# A nanobody against the helix-and-loop face of a winged helix domain

The surface covered by this nanobody belongs to a winged helix-turn-helix domain-containing protein from Candidatus Marinimicrobia. One helix presents asparagines beside a leucine and a phenylalanine. Next to it, a loop carrying glutamate, tyrosine and serine leads into another helix, which adds a leucine and a tyrosine.

Target sequence: MSKMKITQCSQVLNHMLNFGGITSMQAFKAYGITRLSARIHDLEKAGFEISHEVVVQDDGIHYTRYKLKKEYSLGDYIKNRVAKELG

Starting nanobody: EVQLQASGGGLVQAGGSLRLSCAASGRISIGRVFAWFRQAPGKEREFVTAIQWIFGNPSYTDSVKGRFTISRDNAKNTVYLEMNSLKPEDTAVYYCATRRPGGGTDYSNPSLYDYWGQGTQVTVSS

Backbone model:
């Protein structure tokens, strides 16, 4: 994974930890991330379980909010990243 | 459950320096925030500084910016507060505390902190 993708994955993860979830608009406005779904996929490959909630706005526009499904310890984080990076 | 042990307080002359330590034990989630609060005699407990456990990103109250530095050592499960250019107004009992993730980036609300260490006294004489 490139340095830019690793940085963006960290920004997405930190945002979900701080605010409970993230959307594409939030990722773009806060971090300049234009491909949130790809970063979510990268985090899922690294071992993070992430829910994909479709939200329907009053105007009929749909978007996805991503949330971590569980709380991770430091040990869980290190183990999951090492295993997935070999893959 | 998290247990916190603060240490490093003492008596120091104005202009002096101290380093406080907060050792954490137990299962620590990656999203936890660690903070220092202080309480001077006759005053309410107030926010001093906080740091995110994994990502670092420190936050400071205005009155300590440029004088205090928060840091952490993830390998030692310890948070540090380096206090420089100490003033008599910094005299207080200093408490370390931690809170769960999900509370946003405003770390100043003490009611969001679920574990608190014992205080350590810092006294700055003129």
């Amino acid at each position: 994974m490139s340095k830019m993708k690793i940085t963006q994955c960290s920004q997405v993860l930190n945002h979900m930890l701080n605010f409970g979830g993230i959307t594409s608009m939030q990722a773009f406005k806060a971090y300049g991330i234009t491909r949130l779904s790809a970063r979510i996929h990268d985090l899922e490959k690294a071992g993070f379980e992430i829910s994909h909630e479709v939200v329907v706005q009053d105007d009929g526009i749909h978007y996805t909010r991503y949330k971590l499904k569980k709380e991770y310890s430091l040990g869980d984080y290190i183990k999951n990243r090492v295993a997935k990076e070999l893959g | 459950e998290v247990q916190l042990q603060a240490s490093g307080g003492g008596l120091v002359q104005a202009g002096g320096s101290l380093r406080l330590s907060c050792a954490a034990s137990g299962r620590i989630s990656i999203g936890r925030v660690f903070a220092w609060f202080r309480q001077a005699p006759g005053k309410e407990r107030e926010f001093v500084t906080a740091i995110q456990w994994i990502f670092g990103n420190p936050s400071y109250t205005d009155s300590v910016k440029g004088r205090f530095t928060i840091s952490r050592d993830n390998a030692k499960n310890t948070v540090y507060l380096e206090m420089n250019s100490l003033k008599p107004e910094d005299t207080a009992v200093y408490y370390c505390a931690t809170r769960r993730p999900g509370g946003g980036t405003d770390y100043s609300n003490p009611s969001l902190y679920d574990y608190w260490g014992q205080g350590t006294q810092v006294t700055v004489s003129s």

Every structure and outcome here is computed, and none rests on a measured affinity. Residues are numbered sequentially along each chain, without an antibody numbering scheme. Mutations are always in the binder, and each step applies them to the best design so far.

## CDR2 and the target helices

In step 1, the Q52E/G103S/G104M variant's predicted grip on the target is much looser than before. In the starting binder, Q52 hydrogen-bonds to target N14 and N18, while G103 grazes N18 and G104 bonds to it backbone to backbone. The variant cannot be placed with confidence. Glutamate lacks the amide's hydrogen-bond donor, and replacing glycines may strain CDR3, but these effects cannot be separated.

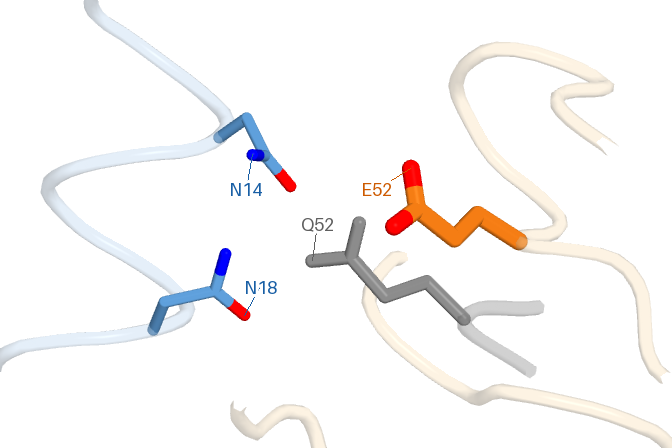
Q52E beside target N14 and N18, with the old side chain in gray, the new one in orange and target residues in blue. In every panel, a dashed line is a polar contact in that particular model; the text goes by what most predictions agree on, which may be fewer bonds.

For I30V/F55Q/G103L, step 2, the model expects binding to rise. Binder V30 keeps isoleucine's packing against target L17, Y72 and Y77 and its backbone bond to Y72, and also reaches target L74. Binder F55 lies across target S10, L13, N14 and L17, whereas Q55 rests on N14 and hydrogen-bonds to N18, plausibly a better match for these amides. Binder L103, like the glycine, only brushes target N18. Elsewhere, binder P101 settles against target E71, R27 loses its contact with target S73 and its salt bridge to D76, and binder I28 loses its backbone bond to target L74. All three mutations are carried forward.

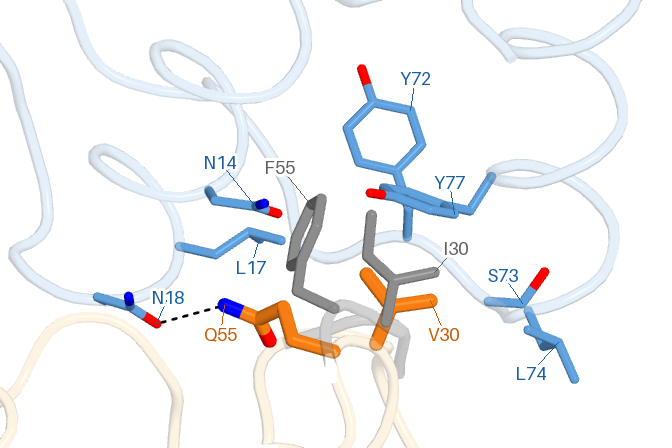
I30V and F55Q among target N14, L17, N18, Y72, L74 and Y77.

The I54V/R100D variant of step 3 is predicted to bind the target far worse. Beforehand, binder I54 leans on target Y77, and R100, salt-bridged to target E71 at the start, only skims it. No reliable pose emerges afterward. Valine may be too short for the tyrosine, and aspartate may repel the glutamate.

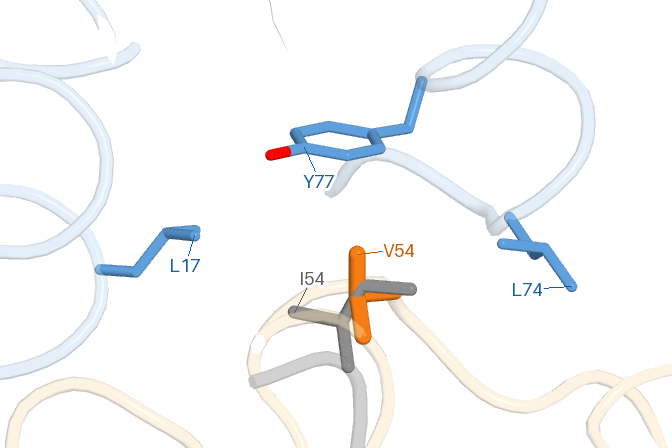
I54V with target L17, L74 and Y77.

## CDR1 and CDR3 around target E71

The computed verdict on step 4, I28V/S29P/R100W, is greatly reduced binding. Binder I28 and R100 make only glancing contacts with the target loop, but S29 both touches and hydrogen-bonds to target E71. The variant's placement is uncertain. Proline removes the hydroxyl and constrains the backbone, making it a reasonable suspect, although the bulky tryptophan could also interfere.

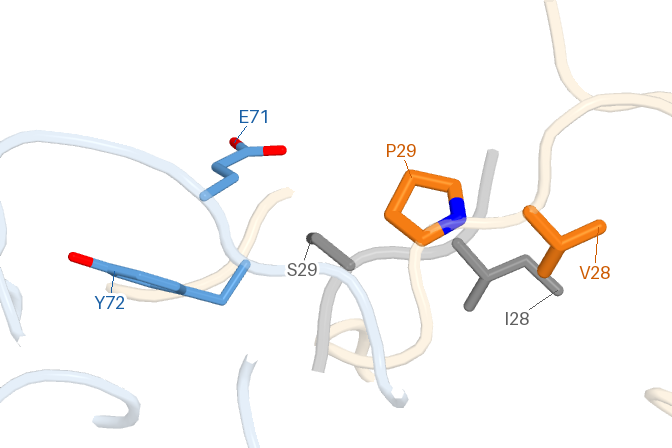
S29P and I28V laid onto the earlier design's pose, beside target E71 and Y72.

For S29N/G102S, step 5, the modelled interface is much weaker. The mutations alter binder S29, the partner of target E71, and binder G102, whose backbone bonds to that of target L17. The new contacts cannot be assigned. Glycine allows backbone angles that other residues resist, so even serine might distort this turn.

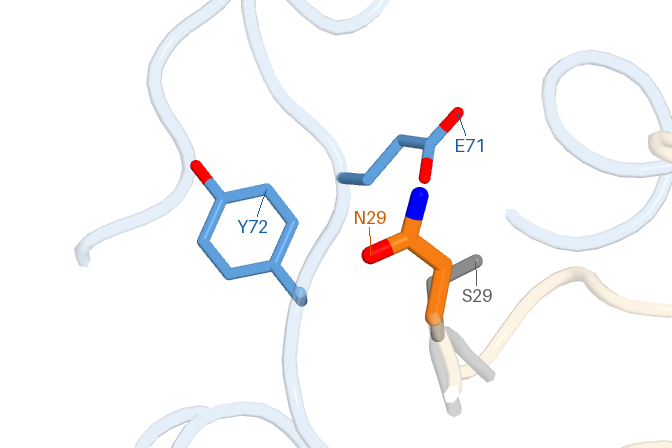
S29N superimposed on the earlier design's pose, near target E71 and Y72.

## Around the target's aromatic side chains

Taken together, I54L/T105I in step 6 appear to favor binding in the prediction. Binder position 54 still meets target Y77, and position 105 still covers target N18 and F19. The binder's framework residue N74 now touches target L74. Trading threonine's hydroxyl for more hydrocarbon probably suits the phenylalanine ring, and leucine may fit the tyrosine better. Neither mutation is isolated, and both are kept.

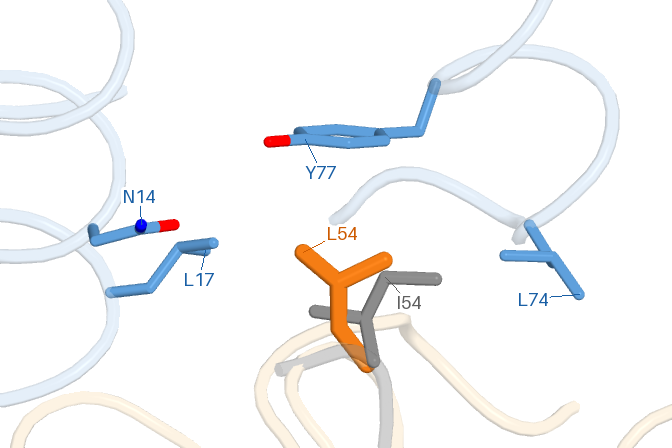
I54L with target N14, L17, L74 and Y77.

In step 7, R100Y/G104S leaves the computed grip far looser. Binder R100 has little contact with target E71 to lose, whereas G104 supplies a backbone bond to target N18. As with methionine at 104, no dependable pose results. This suggests a need for glycine, though the tyrosine may share the blame.

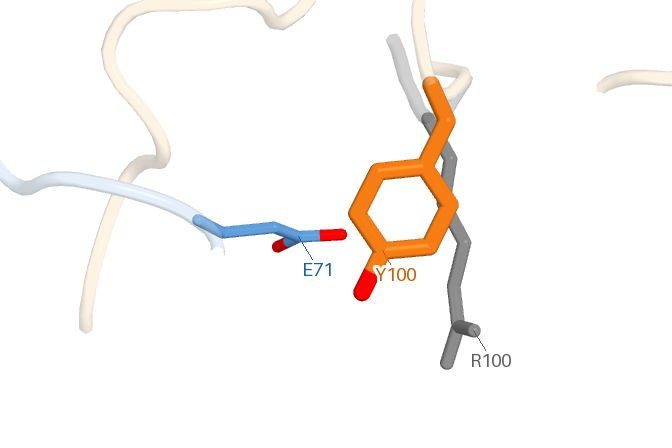
R100Y laid onto the earlier design's pose, next to target E71.

For V30I/S108T, step 8, binding is expected to hold about level. Binder I30 retains valine's contacts and adds target S73, while neither residue at 108 steadily touches the target. Binder R27 also gains contact with target S73, but S29 loses its hydrogen bond to target E71. Position 30 seems to accept either branched side chain, and the step 6 design remains the best so far.

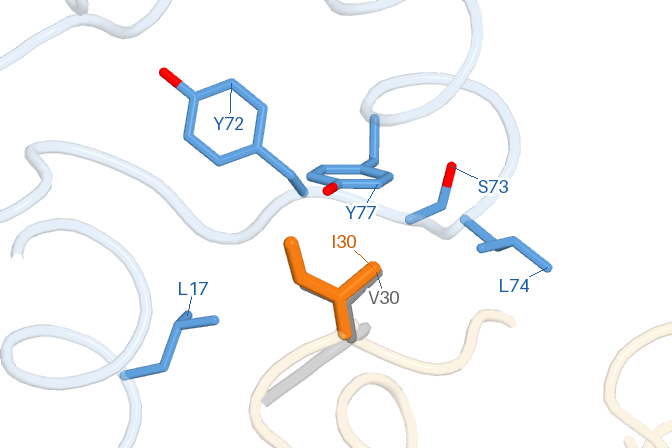
V30I among target L17, Y72, S73, L74 and Y77.

## The target loop and its neighbors

The R27Y/S29G/G102D variant of step 9 is modelled as binding much worse. Before the change, binder R27 hydrogen-bonds to the backbone of target E71, S29 also bonds to E71, and G102 pairs with the backbone of target L17. The variant has no trustworthy pose. Loss of the serine hydroxyl, or a charged side chain in the glycine turn, could be responsible.

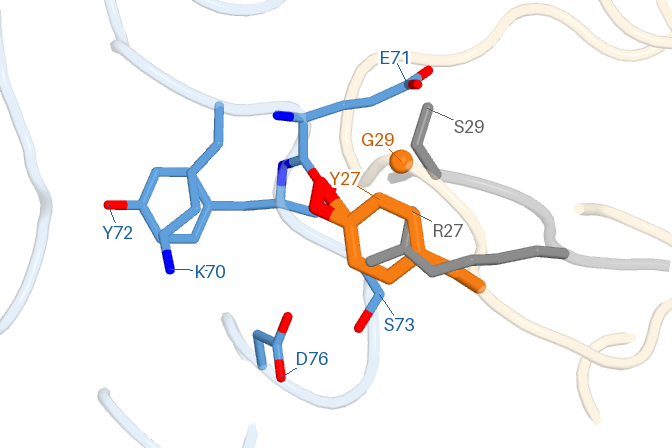
R27Y and S29G beside target K70, E71, Y72, S73 and D76.

The predicted verdict on V30P/L54V/L103V, step 10, is sharply reduced binding. Binder V30 sits among the target's leucines and tyrosines and bonds to the backbone of target Y72, while L54 meets target Y77 and L103 grazes target N18. None of this is confidently recovered. Proline has no backbone NH to donate, which may break the pairing with Y72, and valine at 54 again shortens a packing side chain.

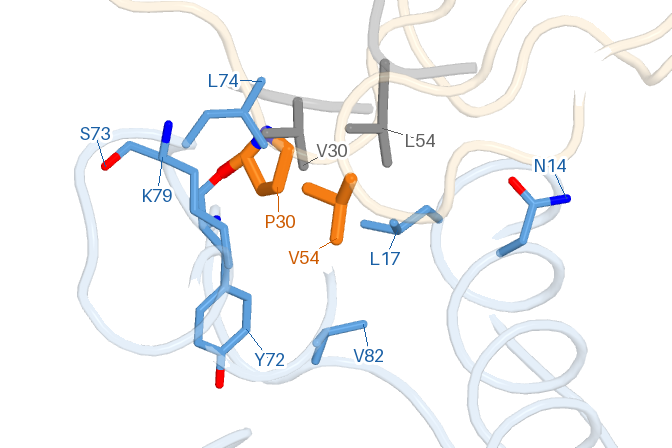
V30P and L54V with target N14, L17, Y72, S73 and L74.

For V30I/P101T/G104Q, step 11, the interface is computed to bind far worse. Binder P101 rests against target E71 and G104 bonds to target N18 beforehand, and the variant cannot be positioned reliably. Since isoleucine at 30 is tolerated in step 8, suspicion falls on the proline and glycine replacements, either of which could reshape CDR3.

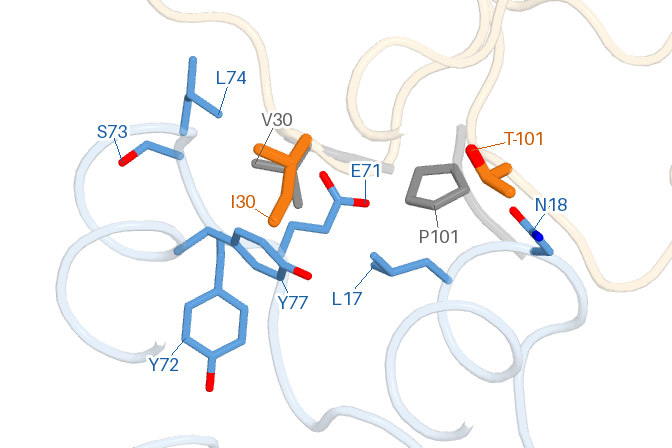
V30I and P101T laid onto the earlier design's pose, with target L17, N18, E71, Y72 and Y77.

As a pair, R27Y/R100K in step 12 appear to favor predicted binding. Binder Y27 keeps arginine's hydrogen bond to the backbone of target E71, adds one to the backbone of target S73, and lies against that serine. Binder K100 has no steady contact, where arginine skims target E71. The contacts point to tyrosine, whose ring and hydroxyl can serve packing and bonding at once, but lysine may contribute. Both are carried forward.

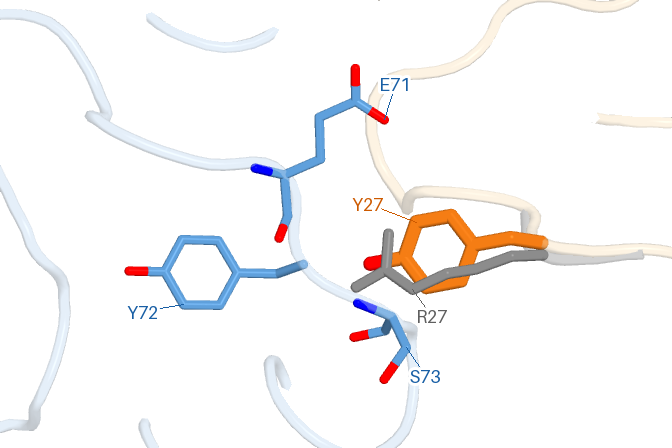
R27Y beside target E71, Y72 and S73.

In step 13, the S29G/I105V variant's modelled grip is much looser. Binder G29 merely brushes target E71 and Y72, giving up serine's hydrogen bond and packing with E71. Binder V105 still reaches target F19 but no longer N18. Each smaller residue sheds contact, and either could account for the drop.

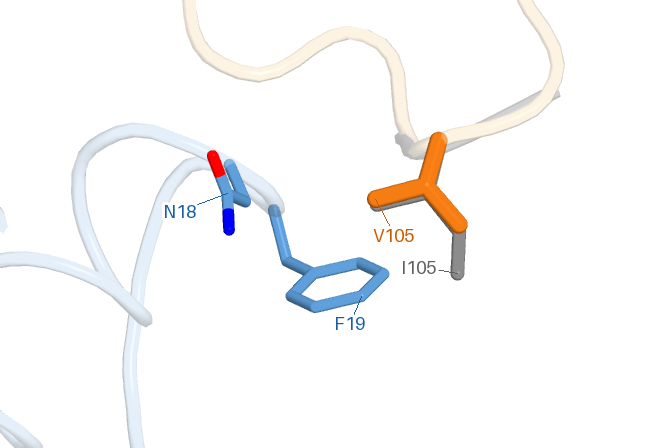
I105V with target N18 and F19.

For Y27N/P101H, step 14, the model expects binding to fall steeply. The mutations remove binder Y27 from target E71 and S73, and binder P101 from target E71, leaving no convincing pose. Asparagine may be too short to reach the loop backbone, and histidine lacks proline's hold on the local conformation.

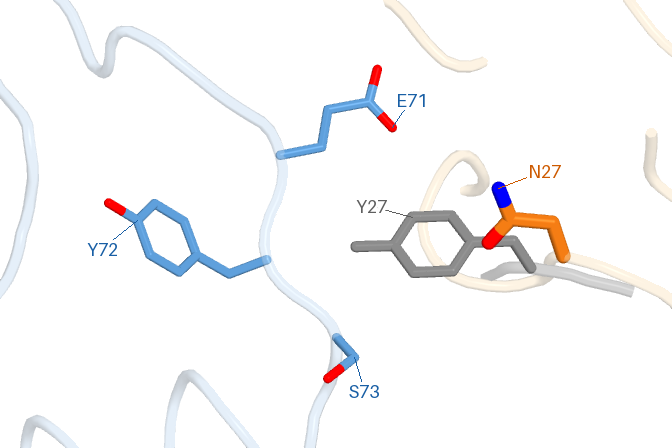
Y27N superimposed on the earlier design's pose, beside target E71, Y72 and S73.

## The CDR3 turn and the CDR1 edge

The Y27R/Q55F/G102N variant of step 15 is predicted to bind far worse. Binder R27 touches target S73 and forms a salt bridge with D76, but lacks tyrosine's bonds to the loop backbone. Binder F55 spreads over target S10, L13, N14 and L17 at the cost of the hydrogen bond to N18. Binder N102 keeps the backbone bond to target L17 and adds contact with G20. Binder Q52 gains a bond to target N14, while S29 loses its bond to target E71. Broader contact apparently fails to repay the lost hydrogen bonds.

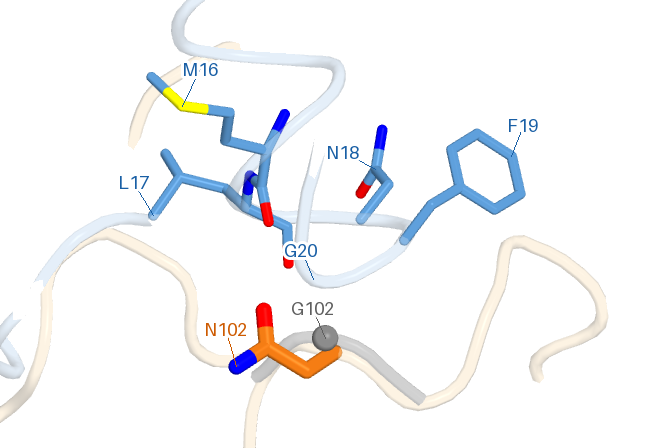
G102N beside target M16, L17, N18, F19 and G20.

The computed verdict on V30I/G102N, step 16, is reduced binding. Both positions keep their contacts, with binder I30 adding target S73 and N102 adding target G20. Binder Q55 gains a hydrogen bond to target N14, and L103 a backbone bond to target N18, yet binder Y27 and S29 both lose their bonds to target E71. Given the neutral result of step 8, asparagine at 102 is the likelier burden.

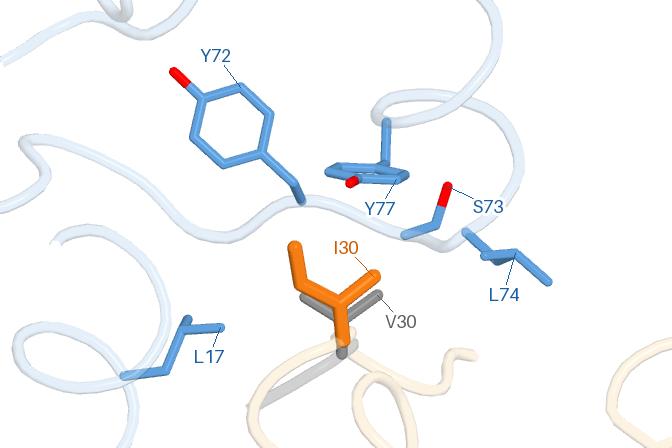
V30I with target L17, Y72, S73, L74 and Y77.

For Y27R/I105G, step 17, the predicted interface is weaker. Binder R27 exchanges tyrosine's contacts with target E71 and S73 for a salt bridge to D76. Binder G105 scarcely reaches target F19, where isoleucine covers both N18 and F19. Both exchanges plausibly cost packing, though the contacts do not explain why this loss is milder than that of step 13.

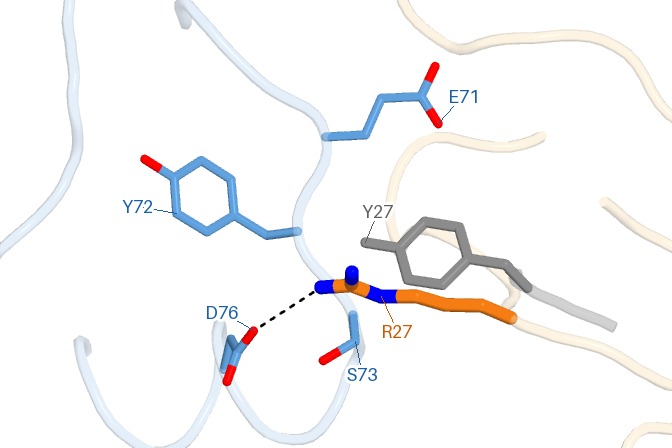
Y27R near target E71, Y72, S73 and D76.

Taken by themselves, Y27R/Q55F in step 18 appear to disfavor binding in the model. Binder R27 again touches target S73 and pairs with D76, and F55 covers target S10, N14 and L17. The hydrogen bonds of the replaced tyrosine and glutamine disappear, as does that of binder S29, although Q52 gains one to target N14. Step 15 differs only by G102N and falls further, which suggests that asparagine at 102 carries its own cost.

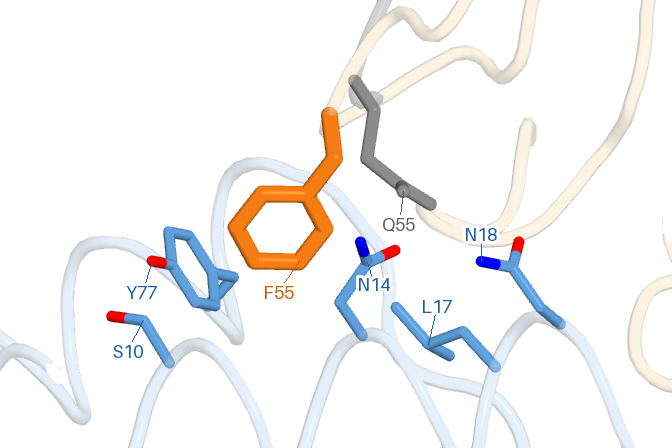
Q55F with target S10, N14, L17, N18 and Y77.

In step 19, the Y27R/G102S variant's expected grip is far looser. Binder Y27's bonds to the target loop and G102's bond to target L17 give way to an uncertain pose. Arginine at 27 permits a defined complex in other variants, whereas neither variant with serine at 102 has one, so the glycine replacement is the more probable cause.

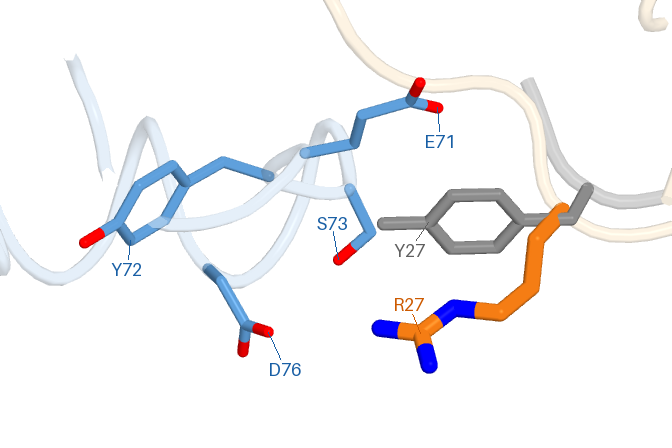
Y27R beside target E71, Y72, S73 and D76.

## The whole interface

The best design overall comes from step 12 and carries R27Y/I30V/I54L/F55Q/R100K/G103L/T105I. It is predicted to bind far better than the starting nanobody, with a confidently modelled interface.

Final sequence: EVQLQASGGGLVQAGGSLRLSCAASGYISVGRVFAWFRQAPGKEREFVTAIQWLQGNPSYTDSVKGRFTISRDNAKNTVYLEMNSLKPEDTAVYYCATRKPGLGIDYSNPSLYDYWGQGTQVTVSS

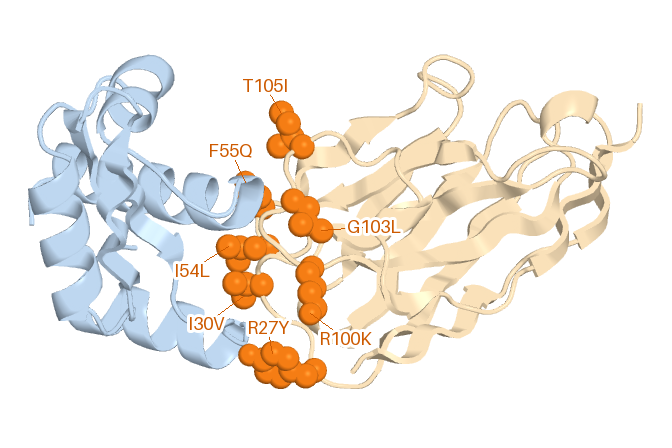
The final complex, with the target in pale blue, the binder in pale orange and side chains that differ from the start as orange spheres.

Along the target loop, the predictions favor a binder with tyrosine at 27 to bond to the backbone of target E71 and S73, and with serine at 29 and proline at 101 against E71. They favor aliphatic side chains on the hydrophobic surfaces: valine or isoleucine at 30 among target L17, Y72, L74 and Y77, leucine at 54 on Y77, and isoleucine at 105 over N18 and F19. Target N14 and N18 are best met by neutral amides, here binder Q52 and Q55, while glycines at 102 and 104 pair with the backbone of target L17 and N18.

Because the mutations come in groups, most of these preferences remain inferences. The predictions argue against replacing either glycine, placing proline at 29 or 30, introducing acidic residues at 52 or 100, or shrinking the side chains at 29, 54 and 105. They also argue against trading the hydrogen bonds of binder Y27 and Q55 for a salt bridge and a broader aromatic contact.